# A nanobody against the aromatic and basic face of a HigB toxin

The site on this target, a type II toxin-antitoxin system HigB family toxin from Truepera, posed a mixed chemical problem. Exposed phenylalanines lay among arginines and a lysine, so a binder had to cover a greasy patch while accommodating the charges around it. All structures and binding outcomes here were computed, and none was measured.

Target sequence: MNVVAPRTLRAFWEKHPHAETPLRDWLKLMQGSSFTNFSKLREVFPSADYVAAQELSIFNIGGNKYRLVTFIRYTSQTVFIKRVMTHAEYTRWNAQRRP

Starting nanobody: QVQLQESGGGLVQPGGSLRLSCIASGRTSSIAVMGWFRQVPGKERTFVSGIMWDDDDIYYVNSVKGRFTISRDRAKNTVYLQMNSLKPEDTAVYYCAAISYSESYDYWGQGTQVTVSS

Modelled complex:
Amino acid sequence: MNVVAPRTLRAFWEKHPHAETPLRDWLKLMQGSSFTNFSKLREVFPSADYVAAQELSIFNIGGNKYRLVTFIRYTSQTVFIKRVMTHAEYTRWNAQRRP
Amino acid sequence: QVQLQESGGGLVQPGGSLRLSCIASGRTSSIAVMGWFRQVPGKERTFVSGIMWDDDDIYYVNSVKGRFTISRDRAKNTVYLQMNSLKPEDTAVYYCAAISYSESYDYWGQGTQVTVSS
Repeated sequence: MNVVAPRTLRAFWEKHPHAETPLRDWLKLMQGSSFTNFSKLREVFPSADYVAAQELSIFNIGGNKYRLVTFIRYTSQTVFIKRVMTHAEYTRWNAQRRP
Repeated sequence: QVQLQESGGGLVQPGGSLRLSCIASGRTSSIAVMGWFRQVPGKERTFVSGIMWDDDDIYYVNSVKGRFTISRDRAKNTVYLQMNSLKPEDTAVYYCAAISYSESYDYWGQGTQVTVSS
């Protein structure tokens, strides 16, 4: 799948060095895969979560340390990275998204 | 539904520039991403650049970073792609696309040919 981000994943792991290896591993798996739907994606990423209201796919990176928030369009084989955050940042961001 | 109208393609020499435009009309409130894909004959369409409509996030494929600039005019529901330092590898049909959150399909323009040749 084609993975795109508004900022490089490198910018995140330059601030969070322990994120580099798990993010590189995630990126390699995602780029080397051609998932047709979320069920197929979960066969490779069993801890991935889907938020139906915003069509977001959430990945656990480095165990439970980091969250990778994506929007995935399977018909175009494109993964848009919206956010990469620590677990604490994700909790705050996710609470702020809902009134 | 969404209708897309592209313009601005053409023939240029390597190192040249083109500016693509795409205007969206119809039910634009459900757009998640608006931008461009490109297609070389015999290959699948691939993402080039886009704007996430619910925030200001701008996306580029790595091969065009630093050379292409996407922008928008929200009042006109229009996106622009300024293409600088064009290479022969950029030769393709460029499609404007509107990717919707709540629909099972994307909306596409008619495509505009961009040809970069020596």

Numbering runs sequentially along each chain, without an antibody scheme. In the starting model, all three binding loops met the target's strand residues Phe71 and Phe80. Aspartates in CDR2 paired with target Lys82 and Arg83, while CDR3 engaged target Arg73. Each mutant was built on the incumbent, the best nanobody so far, and compared with it.

## The aromatic patch and its charged border

The first mutant changed isoleucine 99 to threonine and tyrosine 105 to asparagine in CDR3. The isoleucine had rested on target Phe71, Arg73 and Phe80, and the tyrosine's backbone had hydrogen-bonded to that arginine. Due to these substitutions, the predicted interaction was severely undermined. No reliable pose emerged, perhaps because small, polar threonine covered the rings poorly.

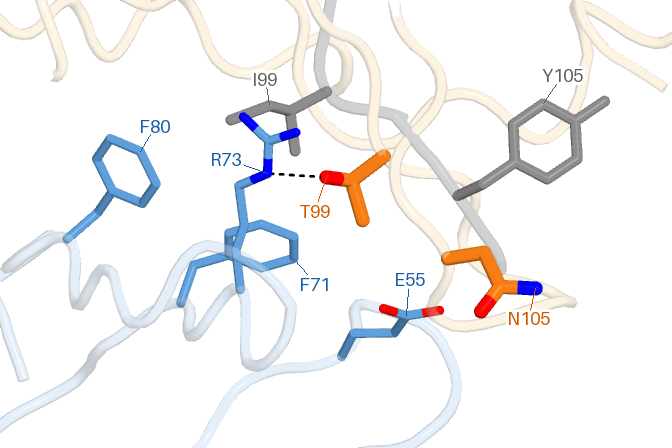
Isoleucine 99 to threonine and tyrosine 105 to asparagine, with old side chains gray, new ones orange, and target Glu55, Phe71, Arg73 and Phe80 blue. In every panel, a dashed line is a polar contact in that particular model; some don't hold up in repeat predictions, and the text doesn't count them.

Aspartate 57 to tyrosine in CDR2 came with tyrosine 101 to asparagine and tyrosine 105 to aspartate in CDR3. The original residues had, respectively, paired with target Arg83, touched Phe71 and bonded to Arg73. Introduced into this binder, the trio was a major setback for predicted binding. The complex could not be modelled confidently, possibly because a salt bridge and aromatic packing were removed together.

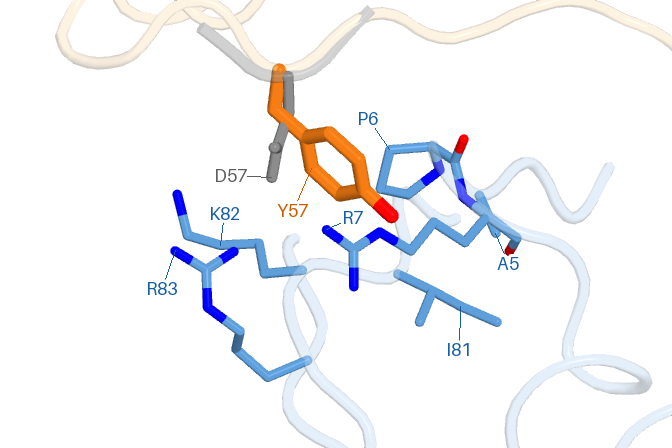
Aspartate 57 to tyrosine, overlaid on the earlier pose near target Pro6, Lys82 and Arg83.

Glutamate 103 to glutamine and aspartate 106 to tyrosine replaced two CDR3 acids. Both had engaged target Arg73, the first through its backbone and the second through a salt bridge. Introducing them was predicted to lower binding sharply. No dependable pose showed whether lost charge or added bulk was responsible.

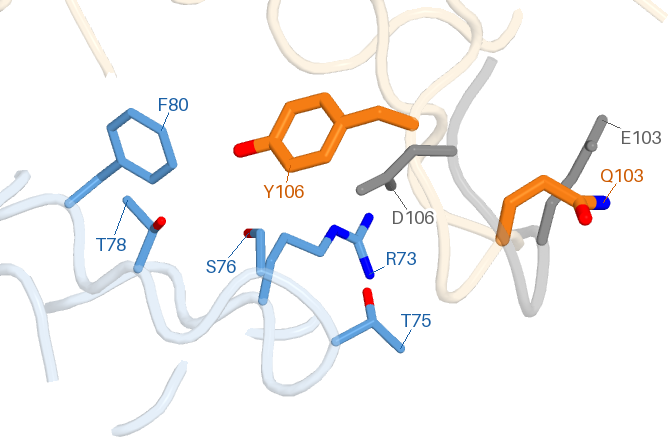
Aspartate 106 to tyrosine and glutamate 103 to glutamine, near target Arg73, Thr75 and Ser76.

Aspartate 106 to tyrosine was then paired with methionine 52 to phenylalanine, at a CDR2 position that had covered target Phe71 and Phe80. The pair was expected to weaken binding greatly, and the nanobody again lacked a convincing placement. The shared tyrosine may have fitted badly into CDR3 as it then stood.

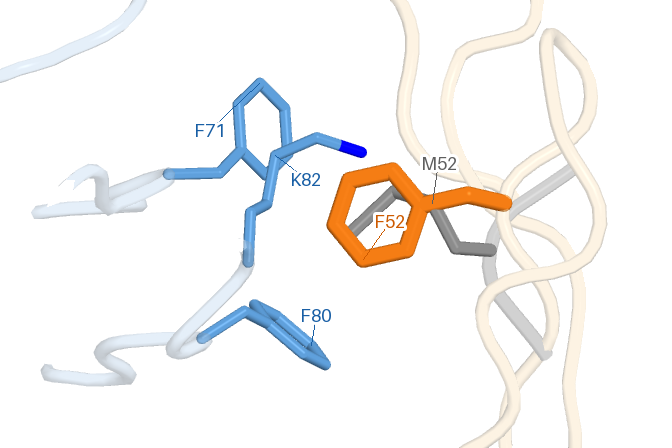
Methionine 52 to phenylalanine, near target Phe71, Phe80 and Lys82.

Valine 33 to methionine in CDR1 accompanied serine 102 to glycine and glutamate 103 to glutamine in CDR3. The valine had touched both target phenylalanines, while the serine had only grazed target Glu55. The predicted interaction between the target and this mutant benefited, and it became the incumbent.

Binder Met33 kept both ring contacts and Gln103 its backbone bond, while Gly102 gained a backbone hydrogen bond to target Glu55. Binder Tyr101 also reached that glutamate, and binder Asp57 paired with target Lys82, although some neighbouring ring contacts disappeared. Glycine's flexibility may have let CDR3 settle closer, but no substitution could be credited alone.

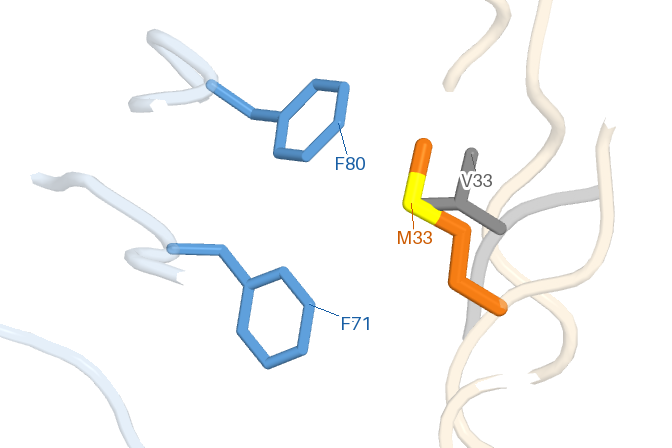
Valine 33 to methionine, near target Phe71 and Phe80.

Methionine 33, aspartate 57 and isoleucine 99 were each changed to glutamate. The two hydrophobic residues had covered the aromatic patch, and the aspartate had bridged target Lys82 and Arg83. Due to these substitutions, the modelled interaction was badly undermined, leaving no trustworthy pose. Stripping water from carboxylates to set them against phenyl rings was a likely cost.

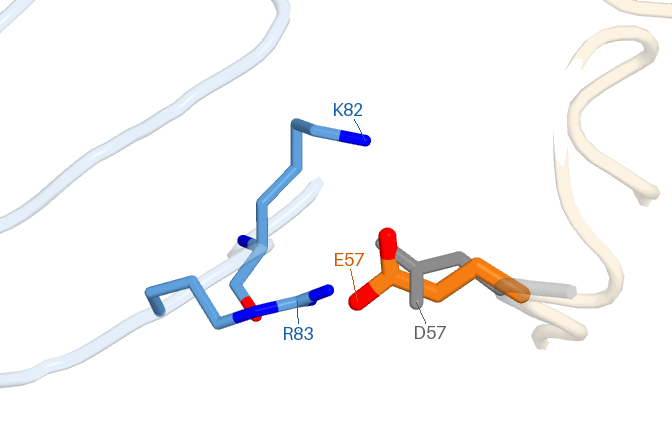
Aspartate 57 to glutamate, overlaid on the earlier pose near target Lys82 and Arg83.

Glycine 102 to arginine came with aspartate 106 to leucine. The glycine had bonded to target Glu55, and the aspartate to target Arg73 and Thr75. In this binder, the pair was a large setback for predicted binding. The pose was uncertain, but a more positive loop plausibly sat poorly beside the target's arginine.

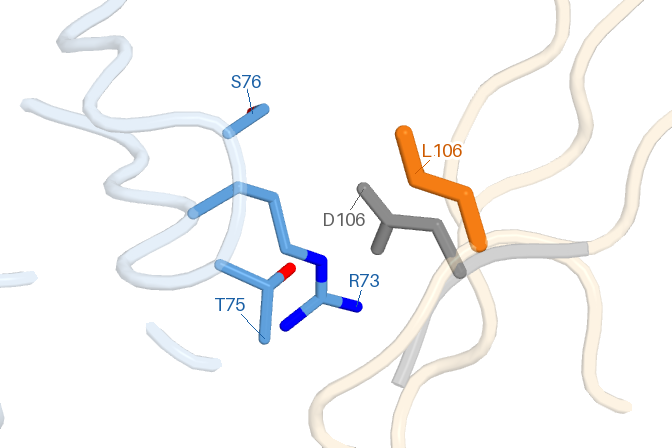
Aspartate 106 to leucine, near target Arg73, Thr75 and Ser76.

## CDR2 and the strand around target Lys82

Aspartate 57 to tyrosine, tyrosine 59 to leucine and isoleucine 99 to tryptophan were combined. Besides the aspartate's salt bridges and the isoleucine's central packing, this involved a CDR2 tyrosine that had touched target Val4, Ala5 and Phe80 and bonded to the Ile81 backbone. Introducing the three was predicted to lower binding.

Binder Tyr57 bonded to the backbone of target Ile81 and Lys82, and both the leucine and the tryptophan met target Phe80. These contacts apparently did not repay the lost salt bridges or the cost of fitting a bulky indole.

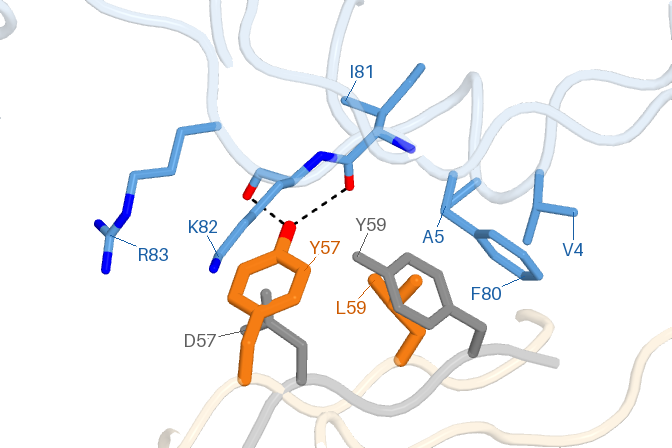
Tyrosine 59 to leucine and aspartate 57 to tyrosine, near target Phe80, Ile81, Lys82 and Arg83.

Tyrosine 59 to leucine returned alongside methionine 52 to phenylalanine, where the methionine had by now touched only target Phe71. This pair was expected to improve binding and was carried forward.

Binder Phe52 lay against target Phe71 and Lys82, and binder Leu59 kept contact with target Phe80. Elsewhere, the binder's Ala32 regained target Phe71 and its Asn62 reached target Arg7. A phenyl ring can pack against both another ring and lysine's hydrocarbon stem, which may have helped. Both substitutions had appeared in losing mutants, so a poor combination did not rule out its parts.

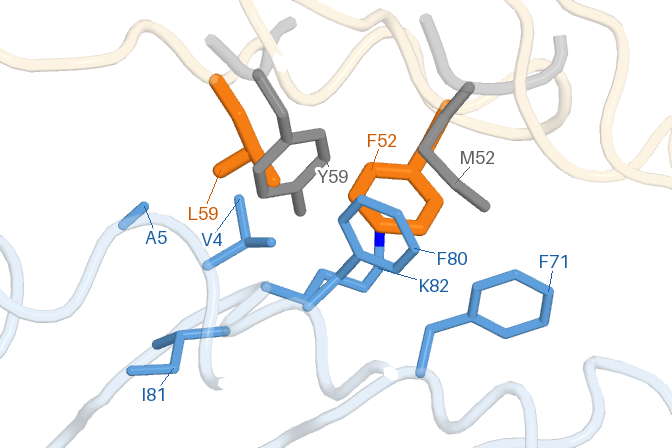
Tyrosine 59 to leucine and methionine 52 to phenylalanine, near target Phe71, Phe80 and Lys82.

Aspartate 55 to glutamate lengthened a CDR2 partner of target Lys82, while tyrosine 101 to aspartate replaced a ring lying on target Gln54 and Glu55. The computed interaction with this mutant suffered heavily. The longer acid kept its salt bridge and reached target Trp93, but binder Asp101 sat close to target Glu55. Repulsion between like charges was the likelier cause.

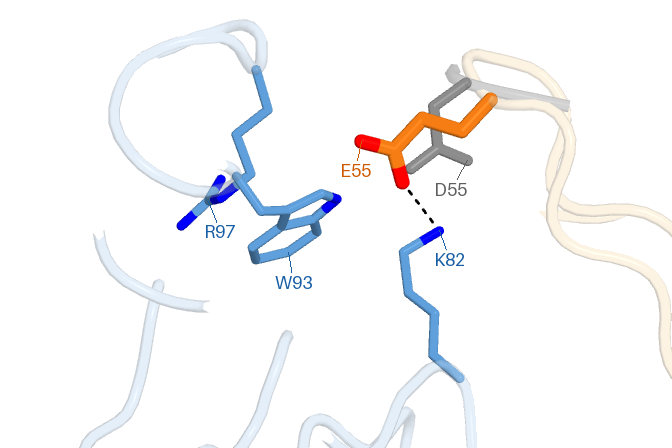
Aspartate 55 to glutamate, near target Lys82, Trp93 and Arg97.

Phenylalanine 52 to leucine, aspartate 57 to threonine and aspartate 106 to proline came next. The ring had spanned target Phe71 and Lys82, and the acids had paired with target Lys82, Arg83 and Arg73. Due to these substitutions, the predicted interaction was deeply undermined, with no credible pose. Shrinking the ring while neutralising both flanks probably removed too much at once.

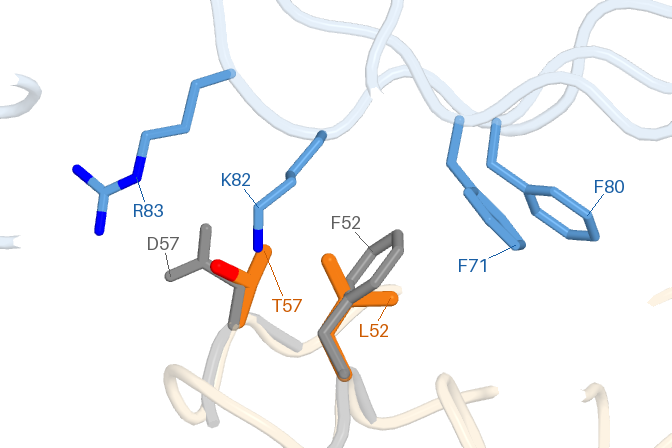
Phenylalanine 52 to leucine and aspartate 57 to threonine, overlaid on the earlier pose near target Phe71, Phe80, Lys82 and Arg83.

## Contacts on both sides of the patch

Aspartate 55 to tryptophan joined serine 100 to valine and glutamine 103 to asparagine. The aspartate had paired with target Lys82, the serine's backbone had bonded to target Arg73, and the glutamine had reached the backbone of target Ile72 and Tyr74. Introduced together, they were a severe setback for predicted binding.

The tryptophan met target Gln96 and Arg97, and both CDR3 replacements made backbone bonds to target Arg73. The missing salt bridge probably mattered, as did asparagine's shorter reach, which left the glutamine's bonds unmade.

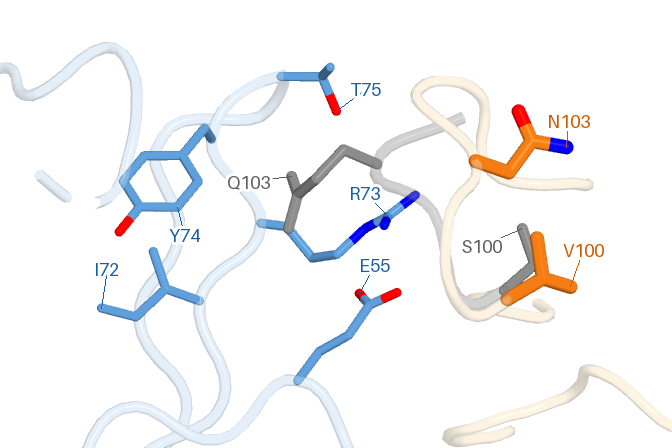
Glutamine 103 to asparagine and serine 100 to valine, near target Ile72, Arg73 and Tyr74.

Leucine 59 to alanine and serine 104 to glycine altered a contact with target Phe80 and a CDR3 residue whose backbone bonded to target Arg73. Introducing them lowered computed binding steeply. The backbone bond survived, but the alanine no longer reached the ring. Lost hydrophobic cover, a looser loop or both could have accounted for the drop.

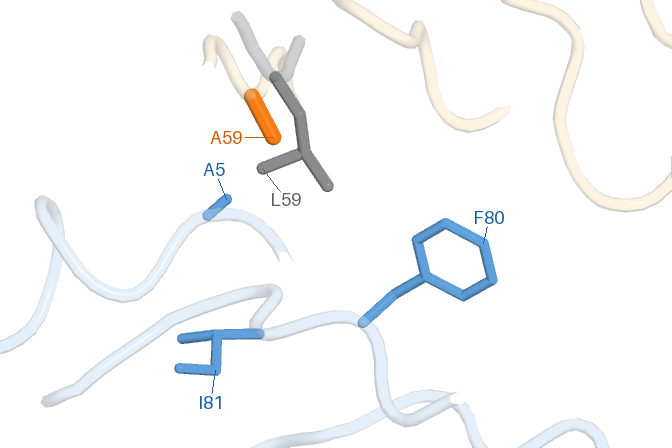
Leucine 59 to alanine, near target Ala5, Phe80 and Ile81.

Aspartate 54 to serine in CDR2 accompanied tyrosine 101 to isoleucine. The aspartate had merely brushed target Gln54, whereas the tyrosine had rested on target Gln54 and Glu55. The pair was expected to weaken binding. Those contacts persisted, and binder Gln103 even gained a hydrogen bond to target Glu55, so the contacts did not explain the loss.

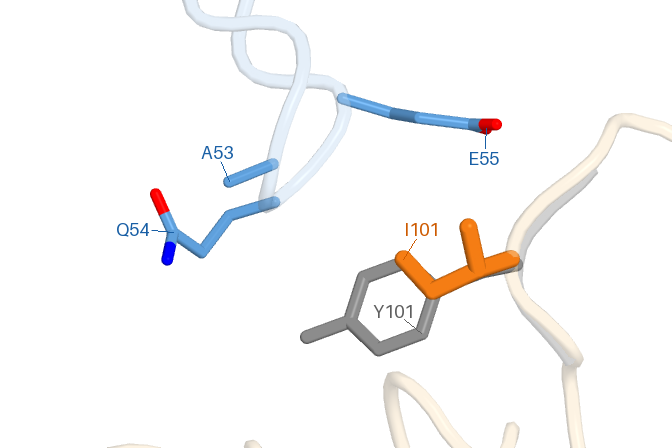
Tyrosine 101 to isoleucine, near target Ala53, Gln54 and Glu55.

Glycine 102 to leucine and serine 104 to alanine changed residues whose backbones had bonded to target Glu55 and Arg73, respectively. The modelled interaction with this mutant suffered. Both bonds remained, leaving no evident cause, though the loop may have preferred a shape more accessible to glycine.

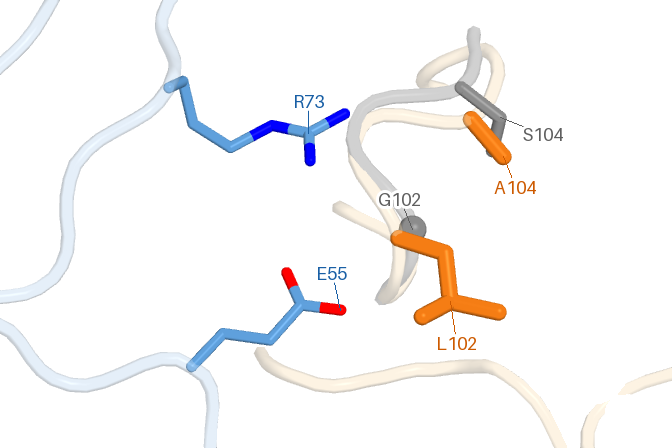
Glycine 102 to leucine and serine 104 to alanine, near target Glu55 and Arg73.

Methionine 33 to tryptophan, phenylalanine 52 to aspartate and isoleucine 99 to tyrosine replaced residues that together had covered target Phe71 and Phe80. Due to these substitutions, the predicted interaction was greatly undermined. No secure placement was found, plausibly because two larger rings crowded the centre while a charge displaced hydrophobic packing.

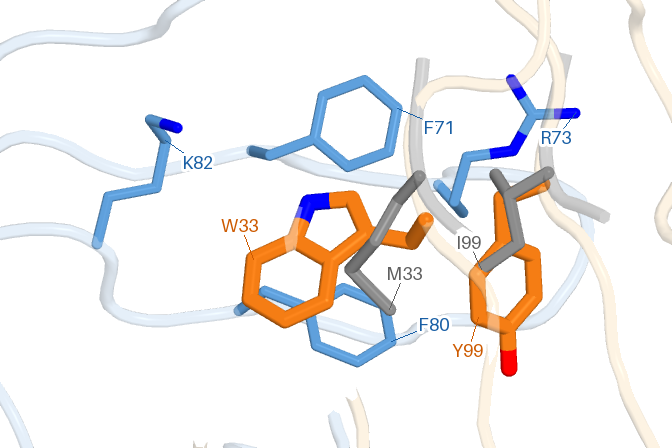
Isoleucine 99 to tyrosine and methionine 33 to tryptophan, near target Phe71, Arg73 and Phe80.

## CDR3 around target Arg73

Serine 100 to glutamate, tyrosine 105 to tryptophan and aspartate 106 to glycine all involved target Arg73, which had received a backbone bond, a glancing contact and a salt bridge, respectively. In this binder, the trio was a major setback for predicted binding. The glutamate and tryptophan only skimmed the arginine, and the glycine made no lasting contact. Two polar interactions had apparently been given up without compensation.

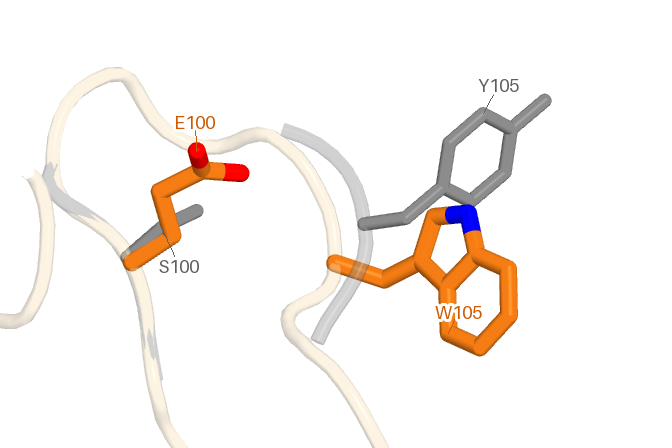
Tyrosine 105 to tryptophan and serine 100 to glutamate, with no target residue near enough to draw.

Tyrosine 101 to isoleucine and glycine 102 to arginine changed the segment lying against target Gln54 and Glu55. Introducing them was predicted to lower binding. The isoleucine made only faint contacts, and the new arginine's backbone bonded to target Arg73 instead of Glu55. No salt bridge formed, and a looser hold on that edge was a plausible cause.

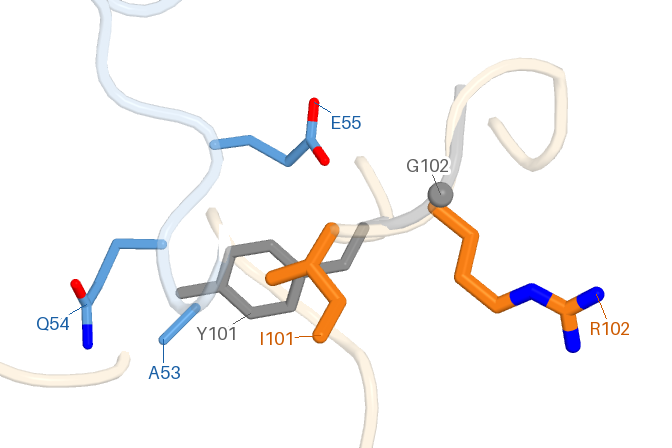
Tyrosine 101 to isoleucine and glycine 102 to arginine, near target Ala53, Gln54 and Glu55.

Tyrosine 105 to proline was combined with aspartate 106 to tyrosine. The old tyrosine had scarcely reached target Arg73, while the aspartate had formed a salt bridge with it. The pair was expected to improve binding, and this mutant became the incumbent.

Binder Tyr106 lay against target Arg73 and Ser76 and hydrogen-bonded to the serine, while binder Gln103 gained a backbone bond to target Thr75. The proline had no persistent contact. Since the same tyrosine had appeared in two losing mutants, the proline or the intervening substitutions may have shaped the loop so that ring packing could replace charge pairing.

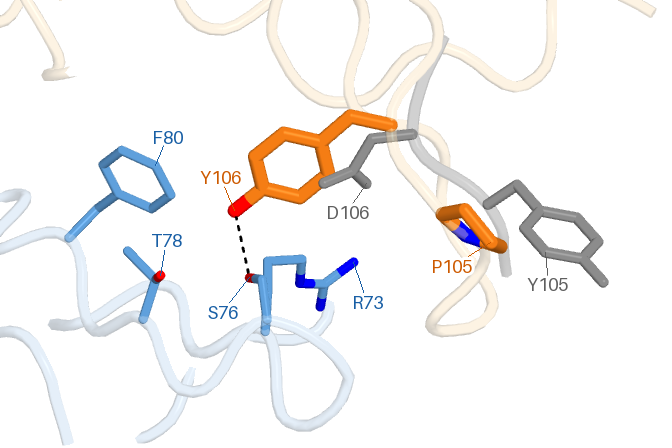
Aspartate 106 to tyrosine and tyrosine 105 to proline, near target Arg73, Ser76, Thr78 and Phe80.

## The whole interface

That mutant was the best overall, with a confidently modelled interface and far better predicted binding than the start. It had acquired Met33, Phe52, Leu59, Gly102, Gln103, Pro105 and Tyr106.

Final nanobody: QVQLQESGGGLVQPGGSLRLSCIASGRTSSIAMMGWFRQVPGKERTFVSGIFWDDDDILYVNSVKGRFTISRDRAKNTVYLQMNSLKPEDTAVYYCAAISYGQSPYYWGQGTQVTVSS

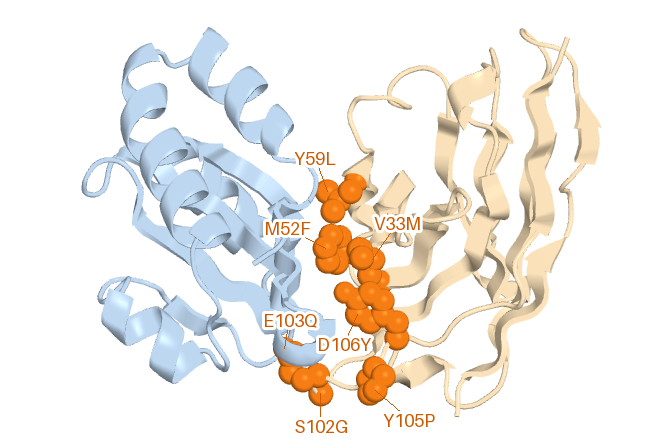
The whole final complex, with the target pale blue, the binder pale orange and side chains differing from the start as orange spheres.

The predictions favored hydrophobic cover for target Phe71 and Phe80, supplied by binder Ala32, Met33, Phe52, Leu59, Ile99 and framework Phe47. Beside it, they favored aspartates at binder positions 55 and 57, facing target Lys82 and Arg83. In CDR3, the preferred arrangement was Tyr101 and Gly102 against target Glu55, a glutamine at 103 long enough to reach the target backbone, and a partner at 106 for target Arg73. Aspartate filled that role, and tyrosine did better when preceded by proline.

Because substitutions always came in groups, these preferences remained inferences. The predictions disfavored combinations that put acids or oversized rings on the aromatic patch, cut binder position 59 down to alanine, enlarged position 102, placed an acid beside target Glu55, or surrendered a salt bridge without an adequate replacement.